# Editing a minibinder against a DUF3768 domain-containing protein

The target is a DUF3768 domain-containing protein from Roseobacteraceae.

Target sequence: MRFPEKRGEAQPIGGKRSTRPDRITTRRPEMAEVMDKTQVIAGQNDLVRTALADSQANREAKEKGIRFQFVWTPGVNAKLLQTGKIAQLATAIASFDGFTEDNDPYKQRDFFSTEVEGTKVFVKIDYYDRELRGGSEDPTDPAQTVRVITAMLPNEY

Starting minibinder: GEILELGLNFVFELPGTGKIIEIDIDEEVYREDFENAESEEELEELFREAFEESVNSREDIKSSASPEYLEIVFLIMFLNLKSALR

This is the structural model for those sequences.
Amino acid sequence: MRFPEKRGEAQPIGGKRSTRPDRITTRRPEMAEVMDKTQVIAGQNDLVRTALADSQANREAKEKGIRFQFVWTPGVNAKLLQTGKIAQLATAIASFDGFTEDNDPYKQRDFFSTEVEGTKVFVKIDYYDRELRGGSEDPTDPAQTVRVITAMLPNEY
Amino acid sequence: GEILELGLNFVFELPGTGKIIEIDIDEEVYREDFENAESEEELEELFREAFEESVNSREDIKSSASPEYLEIVFLIMFLNLKSALR
Repeated sequence: MRFPEKRGEAQPIGGKRSTRPDRITTRRPEMAEVMDKTQVIAGQNDLVRTALADSQANREAKEKGIRFQFVWTPGVNAKLLQTGKIAQLATAIASFDGFTEDNDPYKQRDFFSTEVEGTKVFVKIDYYDRELRGGSEDPTDPAQTVRVITAMLPNEY
Repeated sequence: GEILELGLNFVFELPGTGKIIEIDIDEEVYREDFENAESEEELEELFREAFEESVNSREDIKSSASPEYLEIVFLIMFLNLKSALR
């Protein structure tokens, strides 16, 4: 049995290739593992960006050990932070819900464009190891991951 | 029912170093004051007093974060407090 050409249809195979409780070798865990990891990554990204403006999300991120930093570029600093718009920026990042298949084709919910007080802002979430020396080996694992949320102007991307 | 938590334990990681700042404001001490504040201005004054009390005794915070960064942390925490009180 080969995986279907259709994306997102792993469920219809009624399961199986071939892996009953006592049968092991023909399961295709890579498909299920990829879908599980994507959903976990997207949920963690939603949680940390929501935490910028929501106390329950902040508490949940801490309880789950999901670590993050919020940083911004010189352009965002000049246009939004030095003009007193941090609350509006944090709220726009936390409340963003405009992901579509066109702008988020891999469904990780880790890059978007929004507008804050007339200023267009790009927001990116990157996954680093805890030493901030390179990328995380497994972004789903909070014990080895620090998320960095970066707000930037389009000309700073 | 359970008492709803205000979520006044906040964790931030400083840019560039990864150093963690944890700021914990004792909800049992301050909850009534925050819940009974009659204006956002009064709430902000009360929360600033609580924030400064938590931060001023902490050398690890003062040596690691600029006053400008701490003000941004305060404003984000205040935004979160207002979220919890709605």

All structures and outcomes here are computed predictions, and nothing has been measured.

## Gly7 to Asp and Ile72 to Glu

With Asp at binder position 7 and Glu at 72, predicted affinity falls relative to the starting design, our initial baseline. Gly7, in a loop, only grazes target Ser55, whereas Ile72, on the binder's fourth helix, lies against target Trp72 and Ile86. The edited binder cannot be placed reliably. Burying a carboxylate against those hydrophobic side chains would be costly, though the pair doesn't isolate that effect.

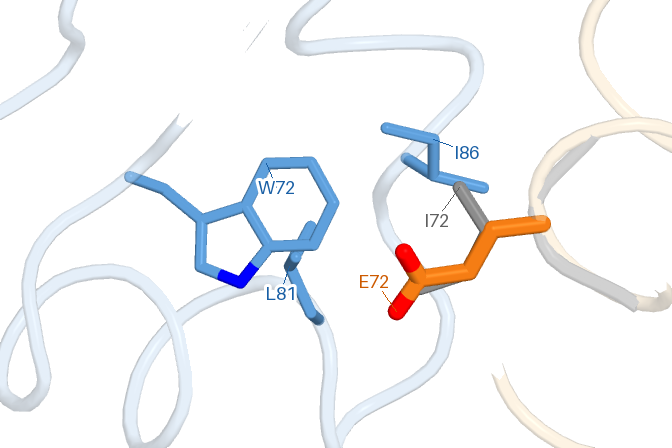
Ile72 to Glu, overlaid on the baseline pose near target Trp72, Leu81 and Ile86, with the old side chain gray, the new one orange and target residues blue. Throughout, dashed lines are the polar contacts of just the one model drawn; the text follows the consensus of the predictions, so the two can differ.

## Ile72 to Asp and Asn80 to Leu

This design, edited twice in the fourth helix, is expected to be a weaker binder. Its position on the target is uncertain. Asp72 brings a charge to the same hydrophobic patch, while Leu80 lacks the amide with which Asn80 hydrogen-bonds to the backbone of target Asp54 and Ser55. Either could be responsible.

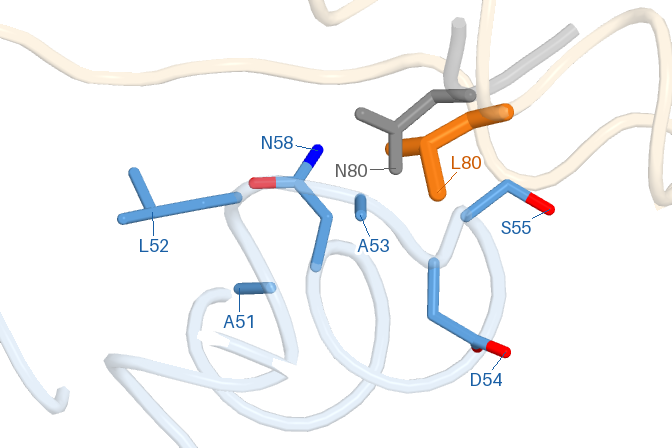
Asn80 to Leu, overlaid on the baseline pose beside target Ala53, Asp54 and Ser55.

## Tyr69 to Ile and Ile72 to Asn

The predicted effect of these two edits, a helical turn apart, is negative. Binder Tyr69 and Ile72 both rest on target Trp72, and no dependable binding mode emerges without them. Ile is branched close to the backbone and Asn is short and polar, so together they may cover the indole poorly.

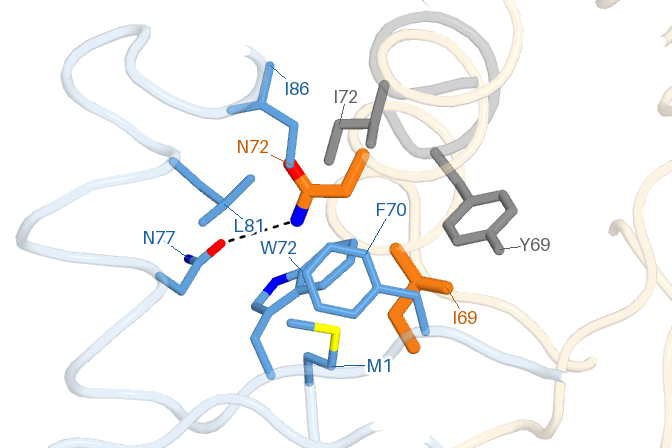
Ile72 to Asn and Tyr69 to Ile, with target Phe70, Trp72, Leu81 and Ile86.

## Ile72 to Gln and Ser83 to Leu

Predicted affinity falls when Gln72 is paired with Leu83, and the docking is unresolved. Gln changes the surface offered to target Trp72 and Ile86. Binder Ser83, near the end of the fourth helix, just brushes target Ala53, Asp54 and Ser55, where a larger side chain might be crowded. The two effects can't be separated here.

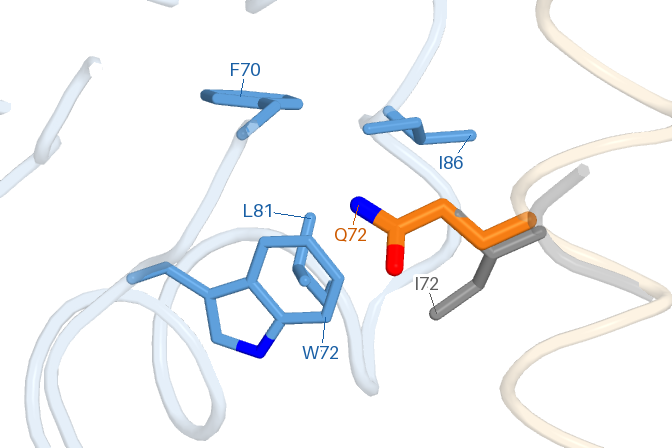
Ile72 to Gln, overlaid on the baseline pose among target Phe70, Trp72, Leu81 and Ile86.

## Glu13 to Ala and Leu79 to Thr

Ala13 and Thr79 together are expected to make a weaker binder, with no convincing placement. Glu13, on the binder's first strand, forms a salt bridge with target Arg67 and touches Gln69; Ala has neither its charge nor its reach. In the fourth helix, Thr probably offers target Ala53 and Ala87 less nonpolar surface than Leu79 does.

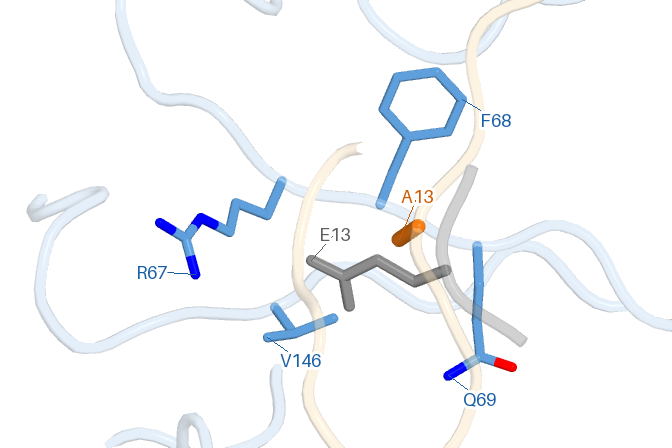
Glu13 to Ala, with target Arg67, Phe68 and Gln69.

## Glu5 to Arg and Leu75 to Arg

Introducing these two arginines has a negative predicted effect. The binder's loop residue Glu5 pairs with target Arg59, so reversing its charge could turn attraction into repulsion. Helical Leu75 contacts target Ile86, an unpromising neighbor for a guanidinium. The complex is too uncertain to tell which matters more.

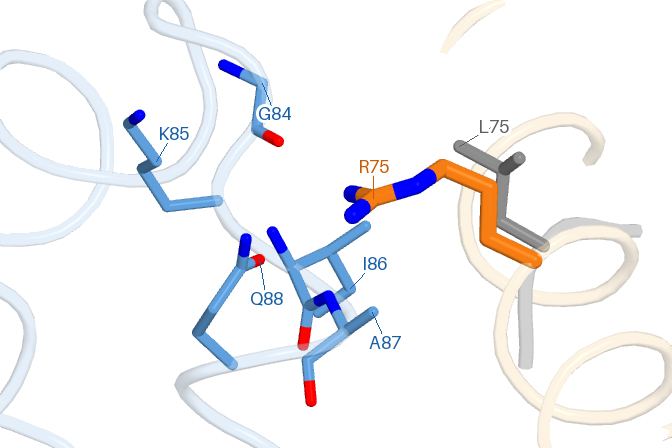
Leu75 to Arg, overlaid on the baseline pose near target Lys85, Ile86 and Ala87.

## Gly7 to Asp and Tyr69 to Leu

With Asp7 in the loop and Leu69 in the helix, predicted affinity rises sharply, and this design becomes the baseline. Where Gly offered almost nothing, Asp7 lies along target Arg59 and forms a salt bridge with it. Leu69 keeps the contact with target Trp72, so an aromatic ring is apparently unnecessary there.

Binder Phe10 now touches target Ser55, and binder Val11 and Gly16 gain backbone hydrogen bonds to target Asn58 and Gln69, respectively, while Glu5 stops leaning on Arg59. The edits share the credit, but the tolerance of Asp7 suggests that Glu72 was the liability in the first design.

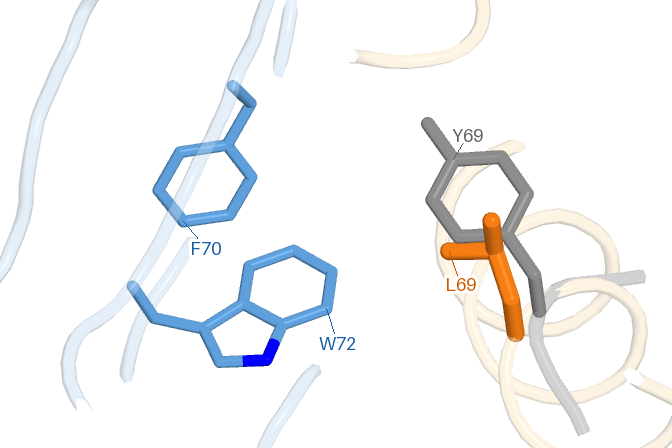
Tyr69 to Leu, with target Phe70 and Trp72.

## Leu75 to Ala and Asn80 to Glu

This pair of helix edits is expected to give a much weaker binder than the new baseline, and its orientation cannot be pinned down. Ala75 would give up much of Leu's contact with target Ile86. Binder Asn80 now hydrogen-bonds to the backbone of target Ala51, Leu52, Asp54 and Ser55. Glu cannot donate such bonds and would put a negative charge near Asp54.

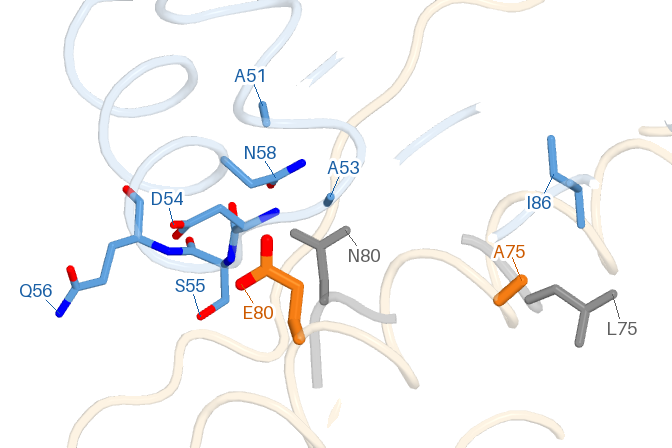
Asn80 to Glu and Leu75 to Ala, overlaid on the baseline pose with target Asp54, Ser55 and Ile86.

## Glu22 to Asp and Glu68 to Arg

Predicted affinity falls steeply with Asp22 and Arg68. Glu22, on the binder's second strand, reaches target Lys62 for a salt bridge; the shorter Asp makes no lasting contact. On the fourth helix, Arg68 trades Glu's hydrogen bond to target Gln82 for one to the Leu81 backbone, while still touching Gln82. The binder shifts, and its Asn9, Phe10 and Val11 lose contacts with target Lys62, Ser55 and Asn58, apparently without enough compensation.

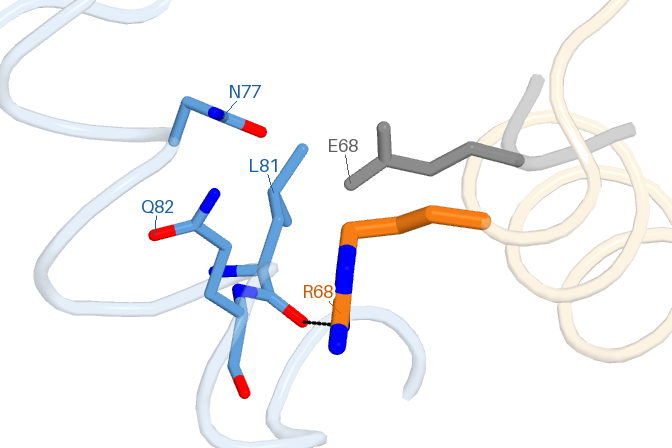
Glu68 to Arg, with target Asn77, Leu81 and Gln82.

## Glu13 to Val and Leu79 to Tyr

The predicted effect of Val13 with Tyr79 is strongly negative, leaving no trustworthy complex. Val cannot reproduce Glu13's salt bridge to target Arg67 or its hydrogen bond to Gln69. Tyr may be too bulky for Leu79's place between target Ala53 and Ala87. Both positions have now been changed twice, but always together, so the blame remains shared.

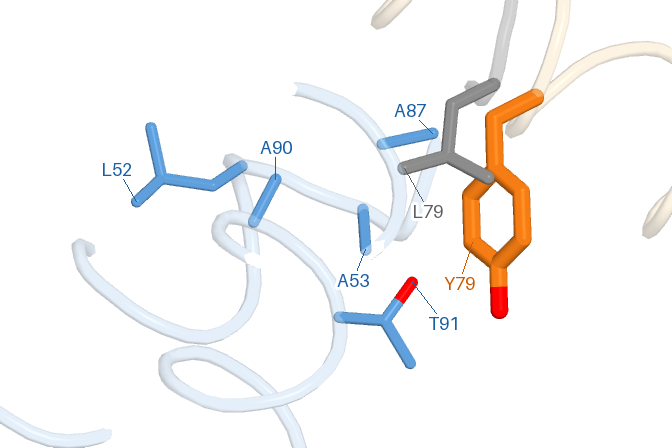
Leu79 to Tyr, overlaid on the baseline pose near target Ala53, Ala87 and Ala90.

## Phe10 to Glu and Glu22 to Ala

A much weaker binder is expected from these two strand edits. Glu10 removes the ring that rests against target Ser55, and Ala22 removes the charge that pairs with target Lys62. Losing Phe might also disturb the binder's own fold. With no settled binding mode, these explanations are tentative.

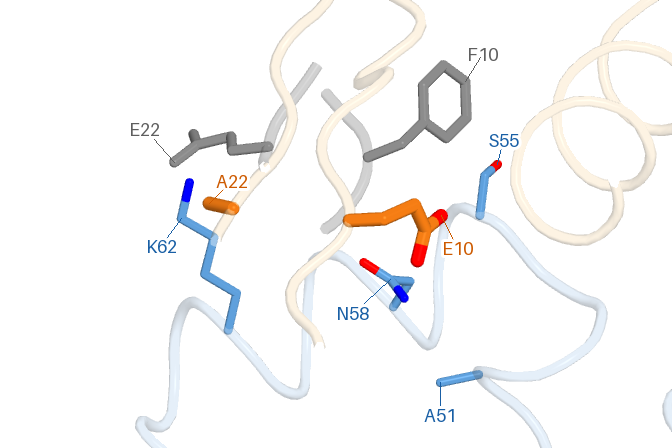
Phe10 to Glu and Glu22 to Ala, overlaid on the baseline pose with target Ser55, Asn58 and Lys62.

## Glu68 to Thr and Ser83 to Ile

Placing Thr68 and Ile83 toward opposite ends of the fourth helix makes predicted affinity fall a long way. The binder's location becomes ambiguous. Thr may be too short to inherit Glu68's hydrogen bond to target Gln82, and Ile lacks the hydroxyl with which Ser83 bonds to the target Ser55 backbone in this baseline. Both residues are also beta-branched, which helices tend to disfavor.

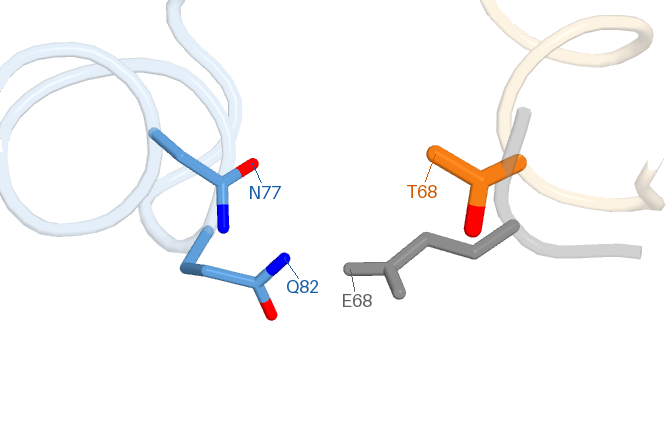
Glu68 to Thr, overlaid on the baseline pose near target Asn77 and Gln82.

## Glu13 to Asp and Ile76 to Leu

These conservative edits have a negative predicted effect. Asp13 keeps the charge but no longer engages target Arg67 or Gln69, probably for lack of reach. Helical Leu76 retains Ile's contact with target Ile86 but loses Phe70. As the binder moves, it gains some contacts, including its Phe12 against target Trp72, but gives up others with target Ser55, Asn58 and Lys62.

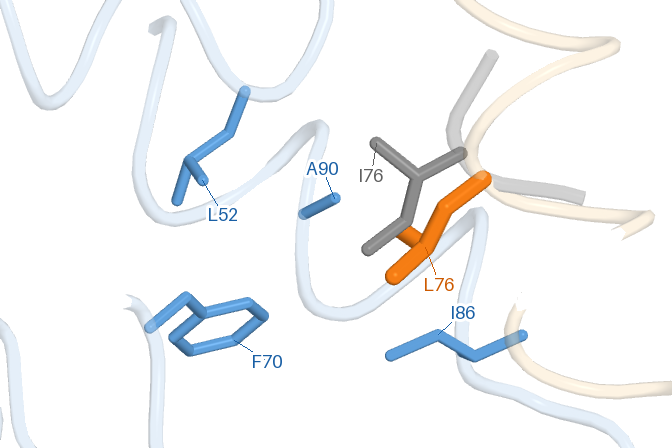
Ile76 to Leu, with target Leu52, Phe70, Ile86 and Ala90.

## Asn9 to Trp and Ser83 to Leu

With Trp9 and Leu83, the design is expected to be a weaker binder. On the first strand, Trp9 spreads across target Asn58, Arg59 and Lys62, replacing Asn's hydrogen bond to Lys62. Leu83 loses Ser's bond to the target Ser55 backbone and finds no stable partner. The binder repositions, gaining some packing but breaking the salt bridge from its Glu22 to Lys62. The added surface seems not to repay the lost polar interactions.

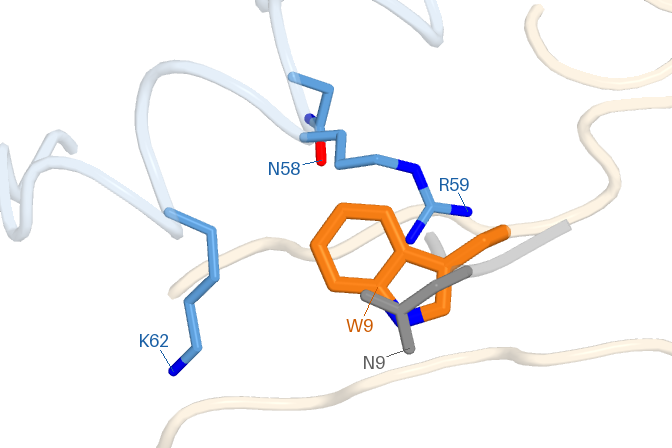
Asn9 to Trp, with target Asn58, Arg59 and Lys62.

## Ser54 to Tyr and Ile72 to Gln

Predicted affinity rises with Tyr54 and Gln72, and both are carried into the baseline. Binder position 54, on the second helix, has no persistent target contact before or after. Gln72 gives up Ile's contact with target Trp72, keeps Leu81 and Ile86, adds Gly84, and hydrogen-bonds to the backbone of Ile86 and Ala87. Its length plausibly allows both packing and bonding.

The binder shifts, losing contacts from Asn9, Phe10 and Val11, while its Glu5 and Asp7 gain backbone hydrogen bonds to target Ser55 and Asn58. Gln72 is the likelier contributor, though it is not isolated. Its earlier failure may reflect the accompanying Leu83 or the different baseline.

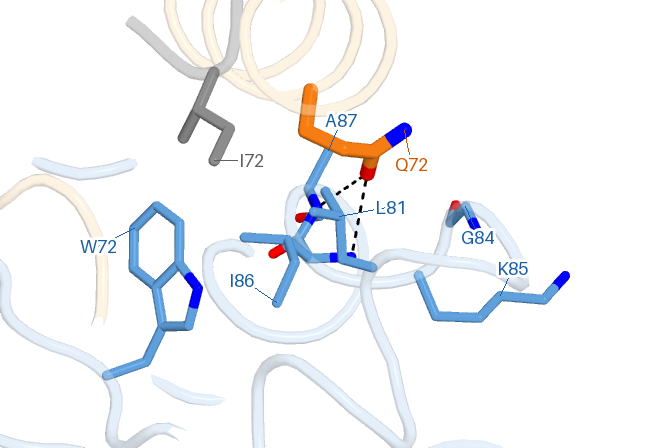
Ile72 to Gln, with target Trp72, Leu81, Gly84, Ile86 and Ala87.

## Ser66 to Tyr and Asn80 to Leu

Combining Tyr66 with Leu80 has a large negative predicted effect. In a binder loop where Ser made no regular contact, Tyr66 hydrogen-bonds to target Asn77 and touches Leu81. Leu80 sits against target Ala53 and Asp54 but forfeits Asn's bonds to the Ala51, Leu52 and Ser55 backbone. Contacts from binder Glu5, Asp7 and Leu75 also disappear. The missing amide is the leading suspect, since every design replacing it fares worse.

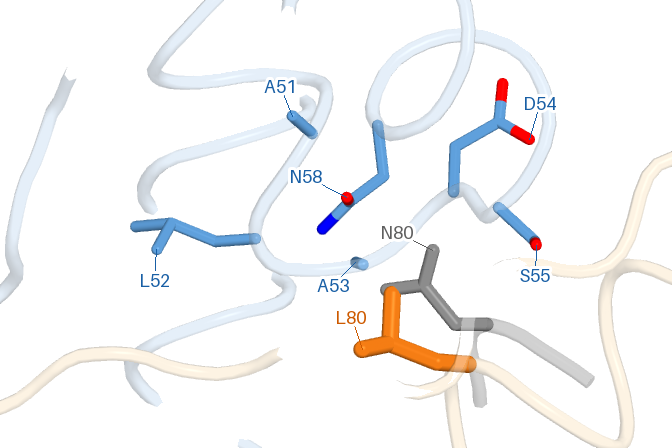
Asn80 to Leu, with target Ala51, Leu52, Ala53, Asp54 and Ser55.

## Glu68 to Lys and Arg86 to Lys

These two lysines leave predicted affinity essentially unchanged, and the baseline stays. Binder Lys68 exchanges Glu's contact with target Leu81 for packing against Gln82 and a hydrogen bond to its backbone, apparently an even trade. The binder's terminal residue 86 has no consistent target contact as either Arg or Lys.

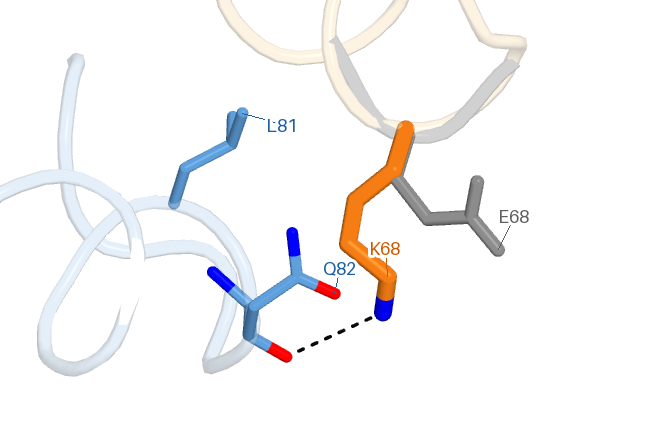
Glu68 to Lys, with target Leu81 and Gln82.

## The resulting design

The best design carries Gly7 to Asp, Ser54 to Tyr, Tyr69 to Leu and Ile72 to Gln. It has a confidently modelled interface and is expected to be a much stronger binder than the start.

Final sequence: GEILELDLNFVFELPGTGKIIEIDIDEEVYREDFENAESEEELEELFREAFEEYVNSREDIKSSASPELLEQVFLIMFLNLKSALR

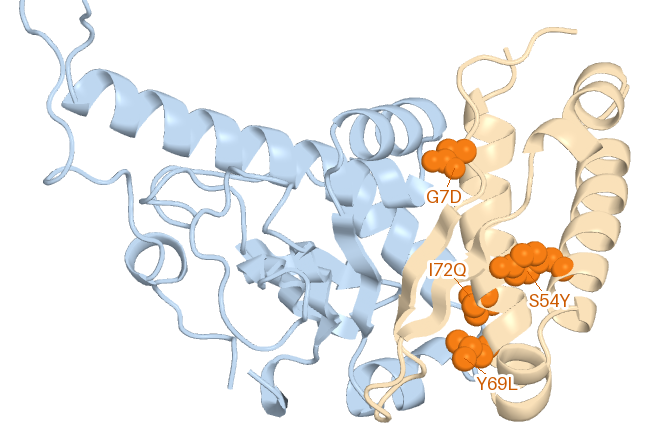
The final complex, with the target pale blue, the binder pale orange and the side chains that differ from the start as orange spheres.

## What this target wants from a binder

The predictions favor acidic residues facing the target's basic helix: in the final complex, binder Glu5 and Glu27 pair with Arg59, and Asp7 pairs with Lys62. Next to them, binder Val11 and Glu13 form backbone hydrogen bonds with the target strand at Phe70, while binder Phe10 and Phe12 cover target Phe70 and Trp72.

Along the binder's fourth helix, the favored pattern is aliphatic packing with well-placed neutral polar groups. Leu69 meets target Trp72 and Leu81, Leu75 and Ile76 meet Ala87, and Gln72, Asn80 and Ser83 hydrogen-bond to target backbone. Position 68 can accommodate Glu or Lys.

The predictions argue against acids or Asn at binder position 72, Leu or Glu at 80, bulky hydrophobes at 83, and Arg or Ala at 75. They also favor keeping Glu13, Glu22 and Leu79, although their original contacts do not persist in the final complex. Because every edit comes paired with another, each of these preferences is an inference.